# Fitting a nanobody to a surface of loops

Loops pose an awkward chemical problem for a binder. Their exposed backbone and polar side chains already have partners in water, and their hydrophobic groups are useful only if a side chain of suitable shape can reach them. The site here, on a ribosomal protein S5 domain 2-type protein from Agaricales, consists mostly of loops mixing prolines, aromatic rings and charges.

The target sequence: MTSSSANDGWPYPVYASSRVTEHKSAFLAHATTLKDTSELETLLEHLRALPRMKKTTHCMLAYRISGPSDGPVNTGQDDGGEGGAGDRLARLLELSGRENVVVVVWRWYGGVKLGSDRWKRISDVAKEALAQGDFVKPSISSQPPPRNKKKR

The starting nanobody: EVQVVESGGGLVQPGGSLRLSCAASGFTSFPGFNEWAWYRQAPGNQHERVAIIIKKDKTEYPDSVKGRFTISRDNAKNTGYLQMNSLKSEDTAVYYCARIAFDKDLNEYRNYWGQGTQVTVSS

In silico complex, binder last:
Amino acid sequence: MTSSSANDGWPYPVYASSRVTEHKSAFLAHATTLKDTSELETLLEHLRALPRMKKTTHCMLAYRISGPSDGPVNTGQDDGGEGGAGDRLARLLELSGRENVVVVVWRWYGGVKLGSDRWKRISDVAKEALAQGDFVKPSISSQPPPRNKKKR
Amino acid sequence: EVQVVESGGGLVQPGGSLRLSCAASGFTSFPGFNEWAWYRQAPGNQHERVAIIIKKDKTEYPDSVKGRFTISRDNAKNTGYLQMNSLKSEDTAVYYCARIAFDKDLNEYRNYWGQGTQVTVSS
Repeated sequence: MTSSSANDGWPYPVYASSRVTEHKSAFLAHATTLKDTSELETLLEHLRALPRMKKTTHCMLAYRISGPSDGPVNTGQDDGGEGGAGDRLARLLELSGRENVVVVVWRWYGGVKLGSDRWKRISDVAKEALAQGDFVKPSISSQPPPRNKKKR
Repeated sequence: EVQVVESGGGLVQPGGSLRLSCAASGFTSFPGFNEWAWYRQAPGNQHERVAIIIKKDKTEYPDSVKGRFTISRDNAKNTGYLQMNSLKSEDTAVYYCARIAFDKDLNEYRNYWGQGTQVTVSS
């Protein structure tokens, strides 16, 4: 299968969190515009093809999409093998009030169960990715975030 | 070091037009200059996006400005533009541009914001 569509694999900017490790597990989130659930599989294929996305074990997600006309917001979620994750991500998006957004959280399971600690990591990376793309309700900052460059 | 600077704001009567410009500079490694957004924020409100231009010249606008606002870009000048026509009093706000940059080394998008430029629509 050729990768000719990889150059245009996803039309909207995809924002990412930092990659966070705890014990042997790692977590990373993506956030981007999603306007139609029929595009979700195309998005996931695009994200899995990005560098550093090899060998993920879990793909948790939630979305909020504007409804047709005056209809209710179309929401959805997927635990992705991490029971309870979908509910938590959906709640995060509901509190954001933003529409036409999906957040996807990836986990690389390292063989050590984290218990309830994983919820903090999932939430942290999801919030970071959503903030990078301005999908949450913060005021516009007067200055852009630093690009991790030293001050002169 | 990275700078994004808006210009072109001002006072205008209802029905008037303004063209905002957004100049980006200071990028040492930048994969391309092809994506921009404009946001606005009125006092006491959340900011809202009023235009975005992304890959393949795809543009999007909320209903509140669709047909009146036009986003464009000049990749050679690393500059984005917002043409605002048929302005109304409810368009009064500080307008911010965002340069939507893809950092190839980090494989992630980042938004770089300007300082904002005031647009006031009043008779």

All structures and binding outcomes below come from computation, and none is measured. Numbering runs sequentially along each chain and follows no antibody scheme. Each mutant is compared with the working design, the best one so far, and every mutation is in the binder.

## Y112->G

Q: True or false: the Y112->G mutant binds less tightly than the starting design.

A: True, predicted binding is far weaker. In CDR3, Y112 rests against the target's P144. Glycine removes the side chain, and no reliable binding pose emerges. Aromatic rings pair well with proline, so the lost packing is a plausible cause.

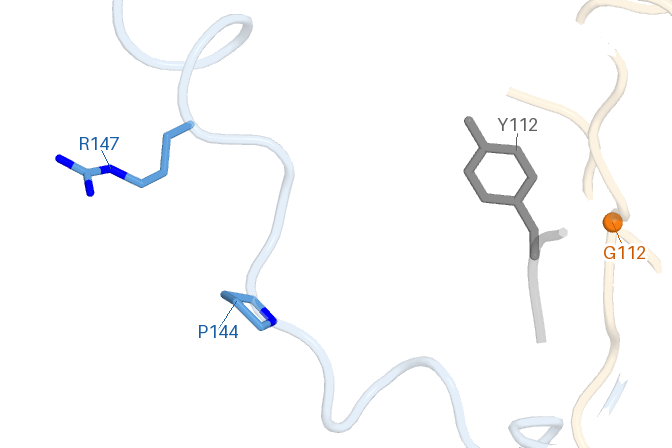
Y112->G near target P144 and R147, with the old side chain in gray, the new in orange and the target's residues in blue. Only one of the repeated predictions is pictured each time, with dashes for its possible hydrogen bonds; the description keeps to bonds found in a majority of the models.

## D105->S and R110->N

Q: Do D105->S and R110->N make the binder stick better?

A: No, predicted binding is worse. In CDR3, D105 has no lasting target contact, and R110 only grazes target Y15 and Q132. With both charges gone, the binder's placement becomes uncertain, which these sparse contacts do not explain.

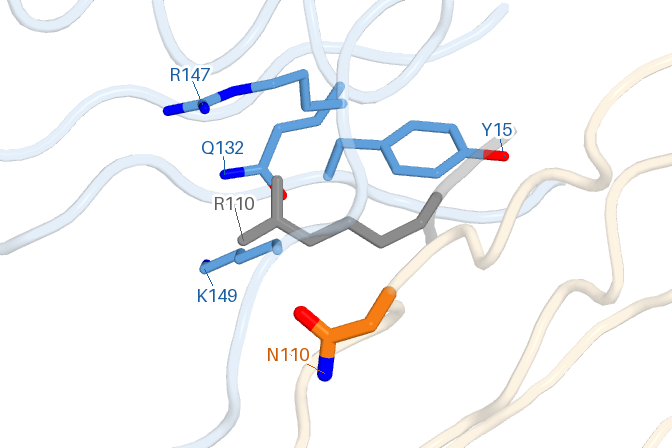
R110->N near target Y15, Q132, R147 and K149.

## T28->Q and Y112->E

Q: Do T28->Q and Y112->E weaken or strengthen the association?

A: They greatly weaken the modelled association. T28, in CDR1, has no regular partner, while glutamate at 112 replaces the ring against target P144 with a charge. The mutant has no dependable pose. Losing the ring is the likelier cause, though the pair cannot be separated.

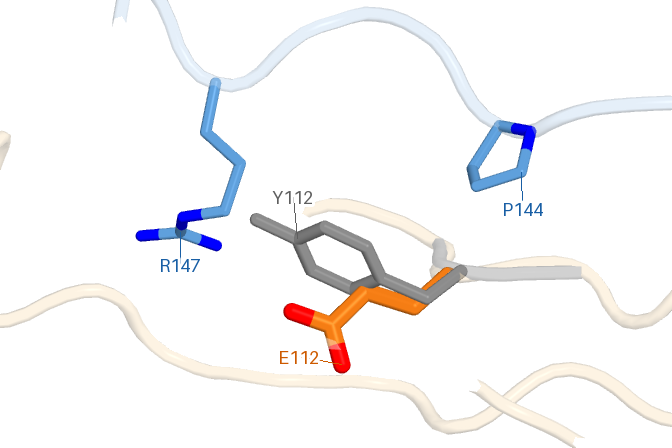
Y112->E laid onto the working design's pose, near target P144 and R147.

## N107->F

Q: How would N107->F change engagement with the target?

A: Predicted engagement falls sharply. The small CDR3 asparagine lies against target P51, and with phenylalanine the complex is no longer well defined. A ring can suit proline, but this spot may lack room for one.

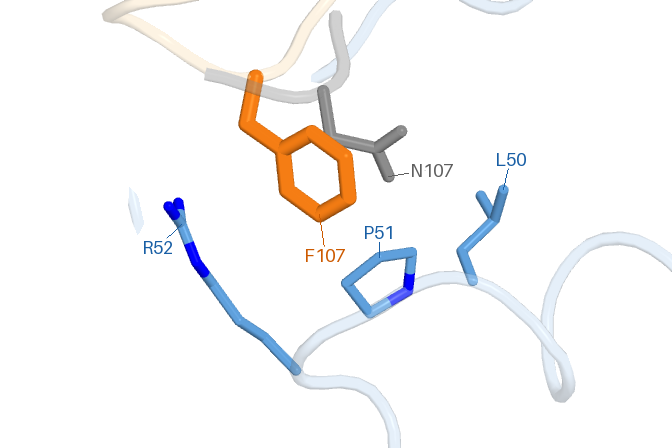
N107->F laid onto the working design's pose, near target L50, P51 and R52.

## Y112->W

Q: True or false: Y112->W loosens binding.

A: True, and the predicted loss is large. Tryptophan still offers an aromatic face for target P144, yet no convincing pose results. Tyrosine's particular size or its hydroxyl may matter beyond aromatic character.

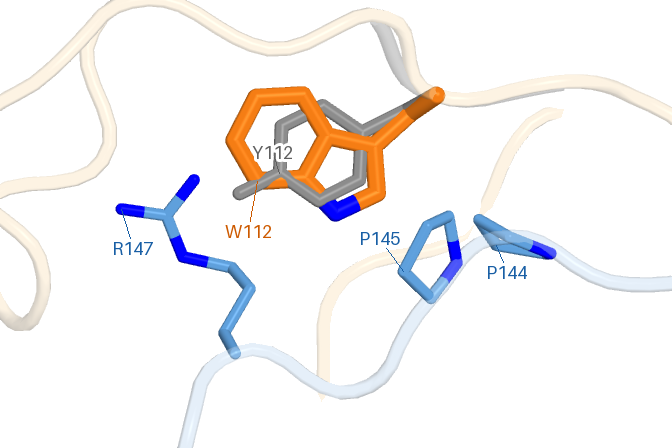
Y112->W laid onto the working design's pose, near target P144, P145 and R147.

## K55->F

Q: Does K55->F help the binder stick?

A: No, computed binding is much worse. K55, in CDR2, hydrogen bonds to the backbone of target W10. A phenylalanine side chain cannot donate such a bond, which may be why the mutant finds no clear placement.

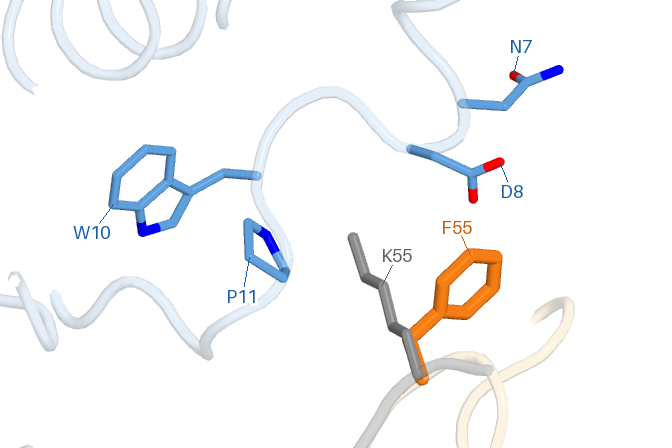
K55->F laid onto the working design's pose, near target N7, D8, W10 and P11.

## I54->L

Q: Does I54->L weaken or strengthen the association?

A: It greatly strengthens the predicted association and joins the working design. Both isomers at this CDR2 position pack against target Y12 and P13, but the pose shifts. Binder K55 gains a hydrogen bond to the backbone of target N7 and contact with P11, while binder K56 loses its salt bridge to target D8. Moving the side chain's branch one carbon outward may let the loop sit more comfortably.

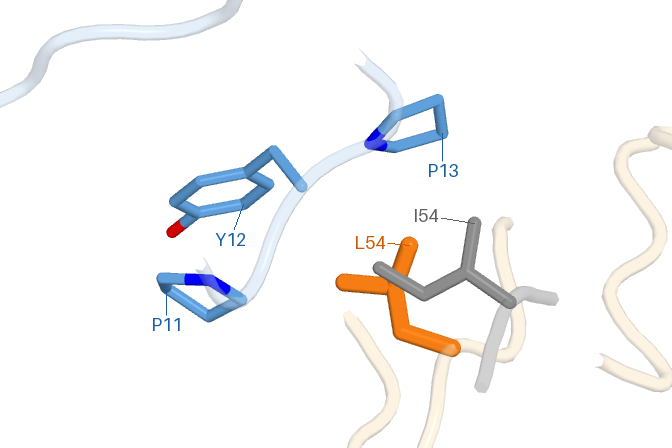
I54->L near target P11, Y12 and P13.

## E108->V

Q: How would E108->V change engagement?

A: Modelled engagement strengthens, and the mutation is kept. The CDR3 glutamate only brushes target A16, whereas valine nestles against both V14 and A16. These nonpolar neighbors probably prefer a compact hydrocarbon to a charge. The pose shifts again, and packing is lost between binder K55 and target P11, and between binder Y109 and target V14.

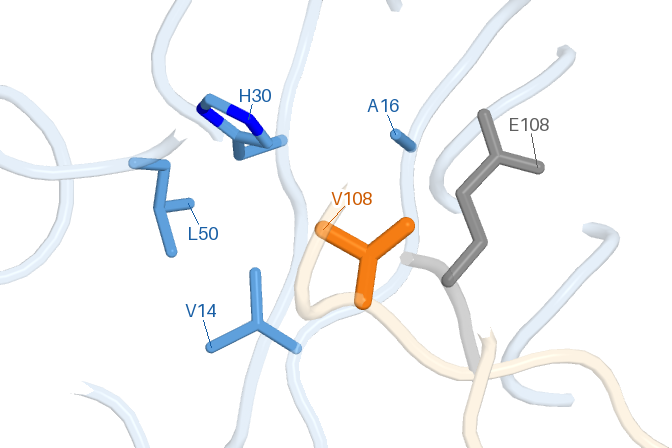
E108->V near target V14, A16, H30 and L50.

## L54->Y and N107->R

Q: True or false: L54->Y with N107->R binds less tightly than the working design.

A: True, predicted binding drops steeply. L54 meets target Y12 and P13, and N107 meets target P51. Both replacements are bulkier, and the bound arrangement becomes uncertain. Crowding at either position could be responsible.

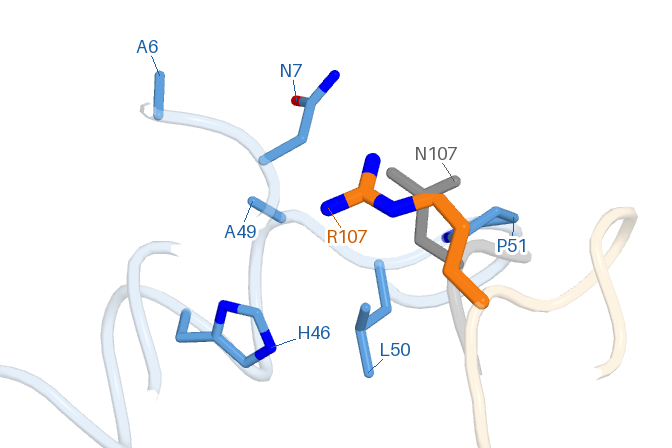
N107->R near target A6, N7, H46, A49, L50 and P51.

## E60->Q

Q: Does E60->Q make the binder hold on better?

A: No, it is predicted to hold far worse. E60, in CDR2, packs against target Y12, hydrogen bonds to it and forms a salt bridge with target K35. Glutamine has a similar shape but is neutral, and it yields no trustworthy pose, suggesting that the charge matters.

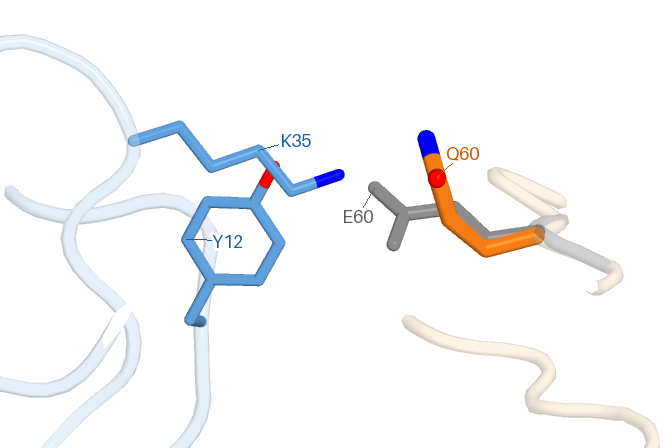
E60->Q laid onto the working design's pose, near target Y12 and K35.

## V108->L and N111->Q

Q: Do V108->L and N111->Q weaken or strengthen the association?

A: They severely weaken the computed association. V108 fits against target V14 and A16, while N111, also in CDR3, touches and hydrogen bonds to target Y15. Each mutation adds one carbon, and the pair leaves the pose unresolved. Either extension might spoil a close fit.

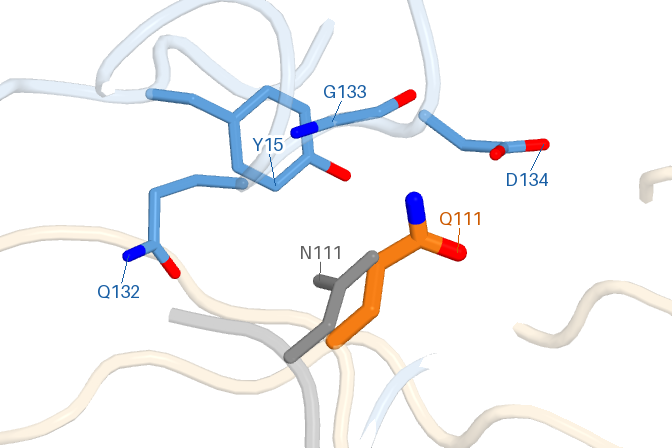
N111->Q near target Y15, Q132, G133 and D134.

## K55->H

Q: How would K55->H change engagement?

A: Predicted engagement is much weaker. Lysine reaches the backbone of target W10, while the histidine mutant cannot be placed reliably. Histidine can donate a hydrogen bond but is shorter and mostly neutral. As with phenylalanine, the missing quality may be reach or charge.

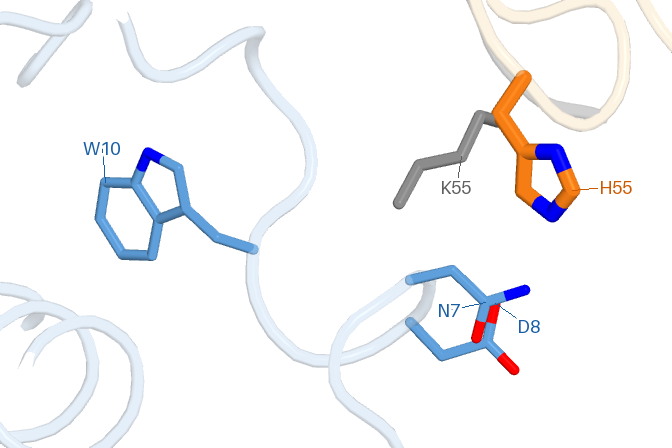
K55->H laid onto the working design's pose, near target N7, D8 and W10.

## N107->D and R110->N

Q: True or false: N107->D with R110->N loosens binding.

A: True, modelled binding is weaker. Aspartate at 107 lies against target L50 instead of P51, and position 110 still only skims target Y15 and Q132. Both mutations make CDR3 more negative, but neither can be blamed alone.

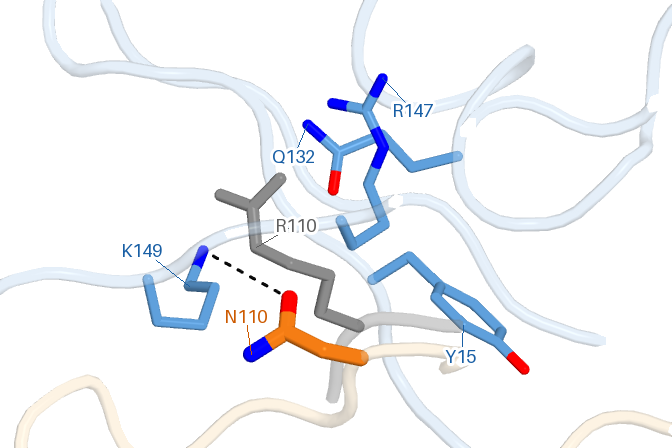
R110->N with target Y15, Q132, R147 and K149.

## L106->F

Q: Does L106->F make the binder stick better?

A: No, predicted binding stays about where it was, so leucine remains. Either CDR3 side chain leans on target R52. Binder F102 picks up contact with target N7, without apparent benefit.

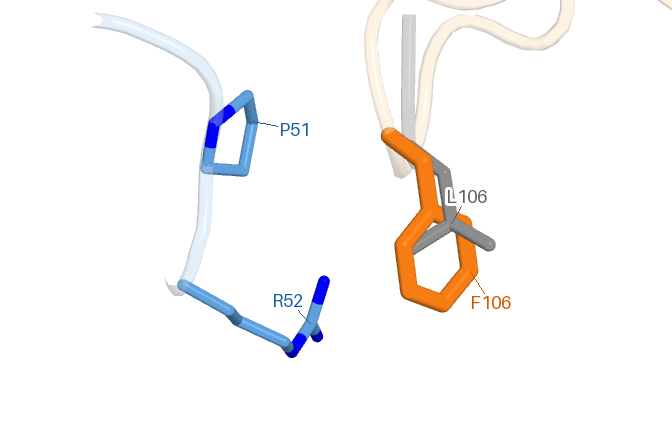
L106->F near target P51 and R52.

## F102->Y and N107->G

Q: Do F102->Y and N107->G weaken or strengthen the association?

A: They strengthen the predicted association, and both are carried forward. Neither ring at CDR3 position 102 keeps a steady hold on the target, and glycine trades packing against target P51 for a light touch on L50 and P51. The contacts do not explain the gain. Glycine might relax the loop, but neither mutation is tested alone.

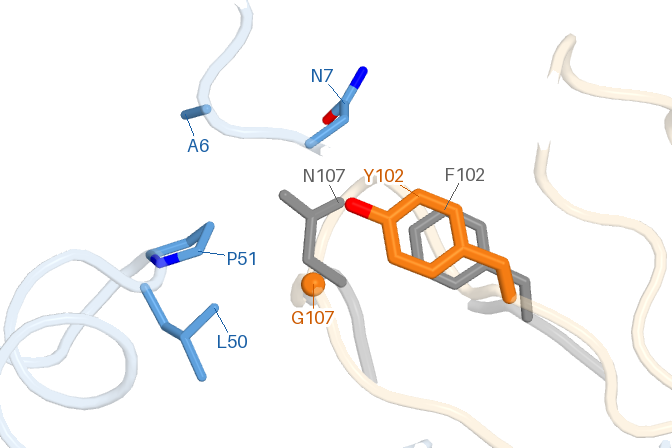
N107->G and F102->Y with target A6, N7, L50 and P51.

## V108->M

Q: How would V108->M change engagement?

A: Computed engagement weakens greatly. Methionine keeps valine's contact with target A16 but loses V14, which binder Y109 now packs against. A long, flexible chain seems to fit this patch less well than a short, branched one.

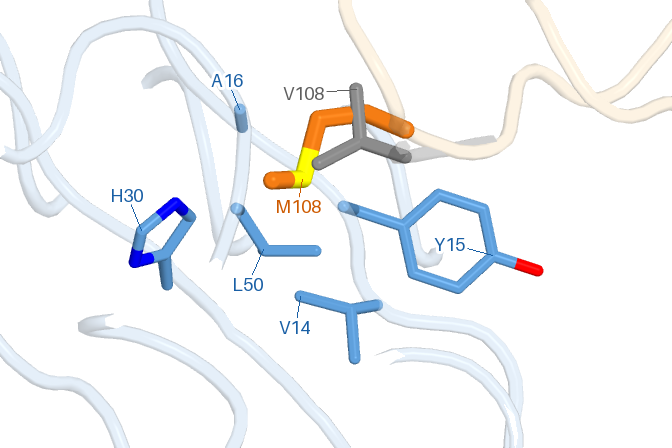
V108->M near target V14, Y15, A16, H30 and L50.

## I100->N

Q: True or false: the I100->N mutant binds less tightly.

A: True, it is predicted to bind far less tightly. I100, in CDR3, sits against target P13, and asparagine leaves no well-defined complex. A polar amide is probably a poor partner for proline's hydrocarbon ring.

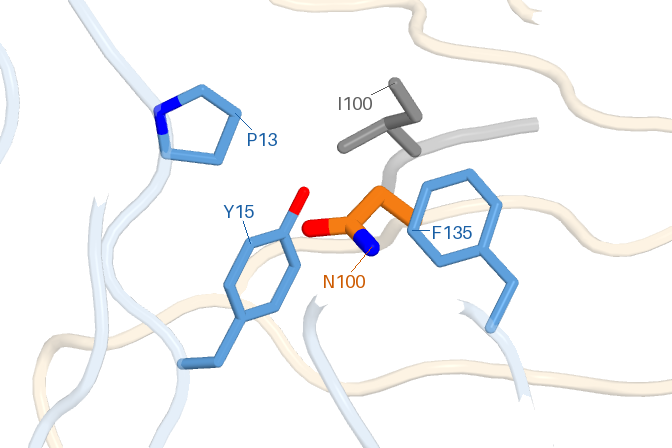
I100->N near target P13, Y15 and F135.

## The design with I54->L, F102->Y, N107->G and E108->V

The best design in the series carries these four mutations. It is predicted to bind far better than the start, and its interface is modelled with confidence.

Its sequence: EVQVVESGGGLVQPGGSLRLSCAASGFTSFPGFNEWAWYRQAPGNQHERVAIILKKDKTEYPDSVKGRFTISRDNAKNTGYLQMNSLKSEDTAVYYCARIAYDKDLGVYRNYWGQGTQVTVSS

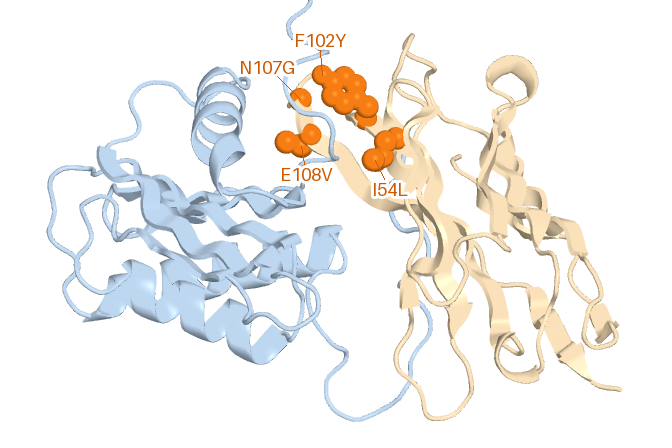
The whole final complex, with the target in pale blue, the binder in pale orange and side chains that differ from the start as orange spheres.

## What this target wants from a binder

The predictions favor closely fitted packing along the target's Y12 to A16 stretch. Binder L54 covers Y12 and P13, binder I100 meets P13, and binder V108 meets V14 and A16. Binder Y109 lies against P13 and Y15 and shares a backbone hydrogen bond with V14. Shape counts here: leucine outranks isoleucine at 54, and valine outranks methionine at 108.

Around this patch, the favored design keeps specific polar partners: lysine at 55 for the target's W10 backbone, and glutamate at 60 for target Y12 and K35. Binder K58 and N111 hydrogen bond to target Y12 and Y15, respectively.

The framework also contributes, although no mutant probes it. Binder Y39, Q41, Q46, H47, Y96 and W113 meet target residues from D134 to N148. Tyrosine is preferred to every replacement tried at binder position 112, where it touches target P144 at the start and N148 in the final model.

The predictions argue against bulk at binder position 107, a long or charged side chain at 108, a polar amide at 100, and losing the charge at 55 or 60. Glycine at 107 is favored in combination with tyrosine at 102, while 106 accepts leucine or phenylalanine about equally.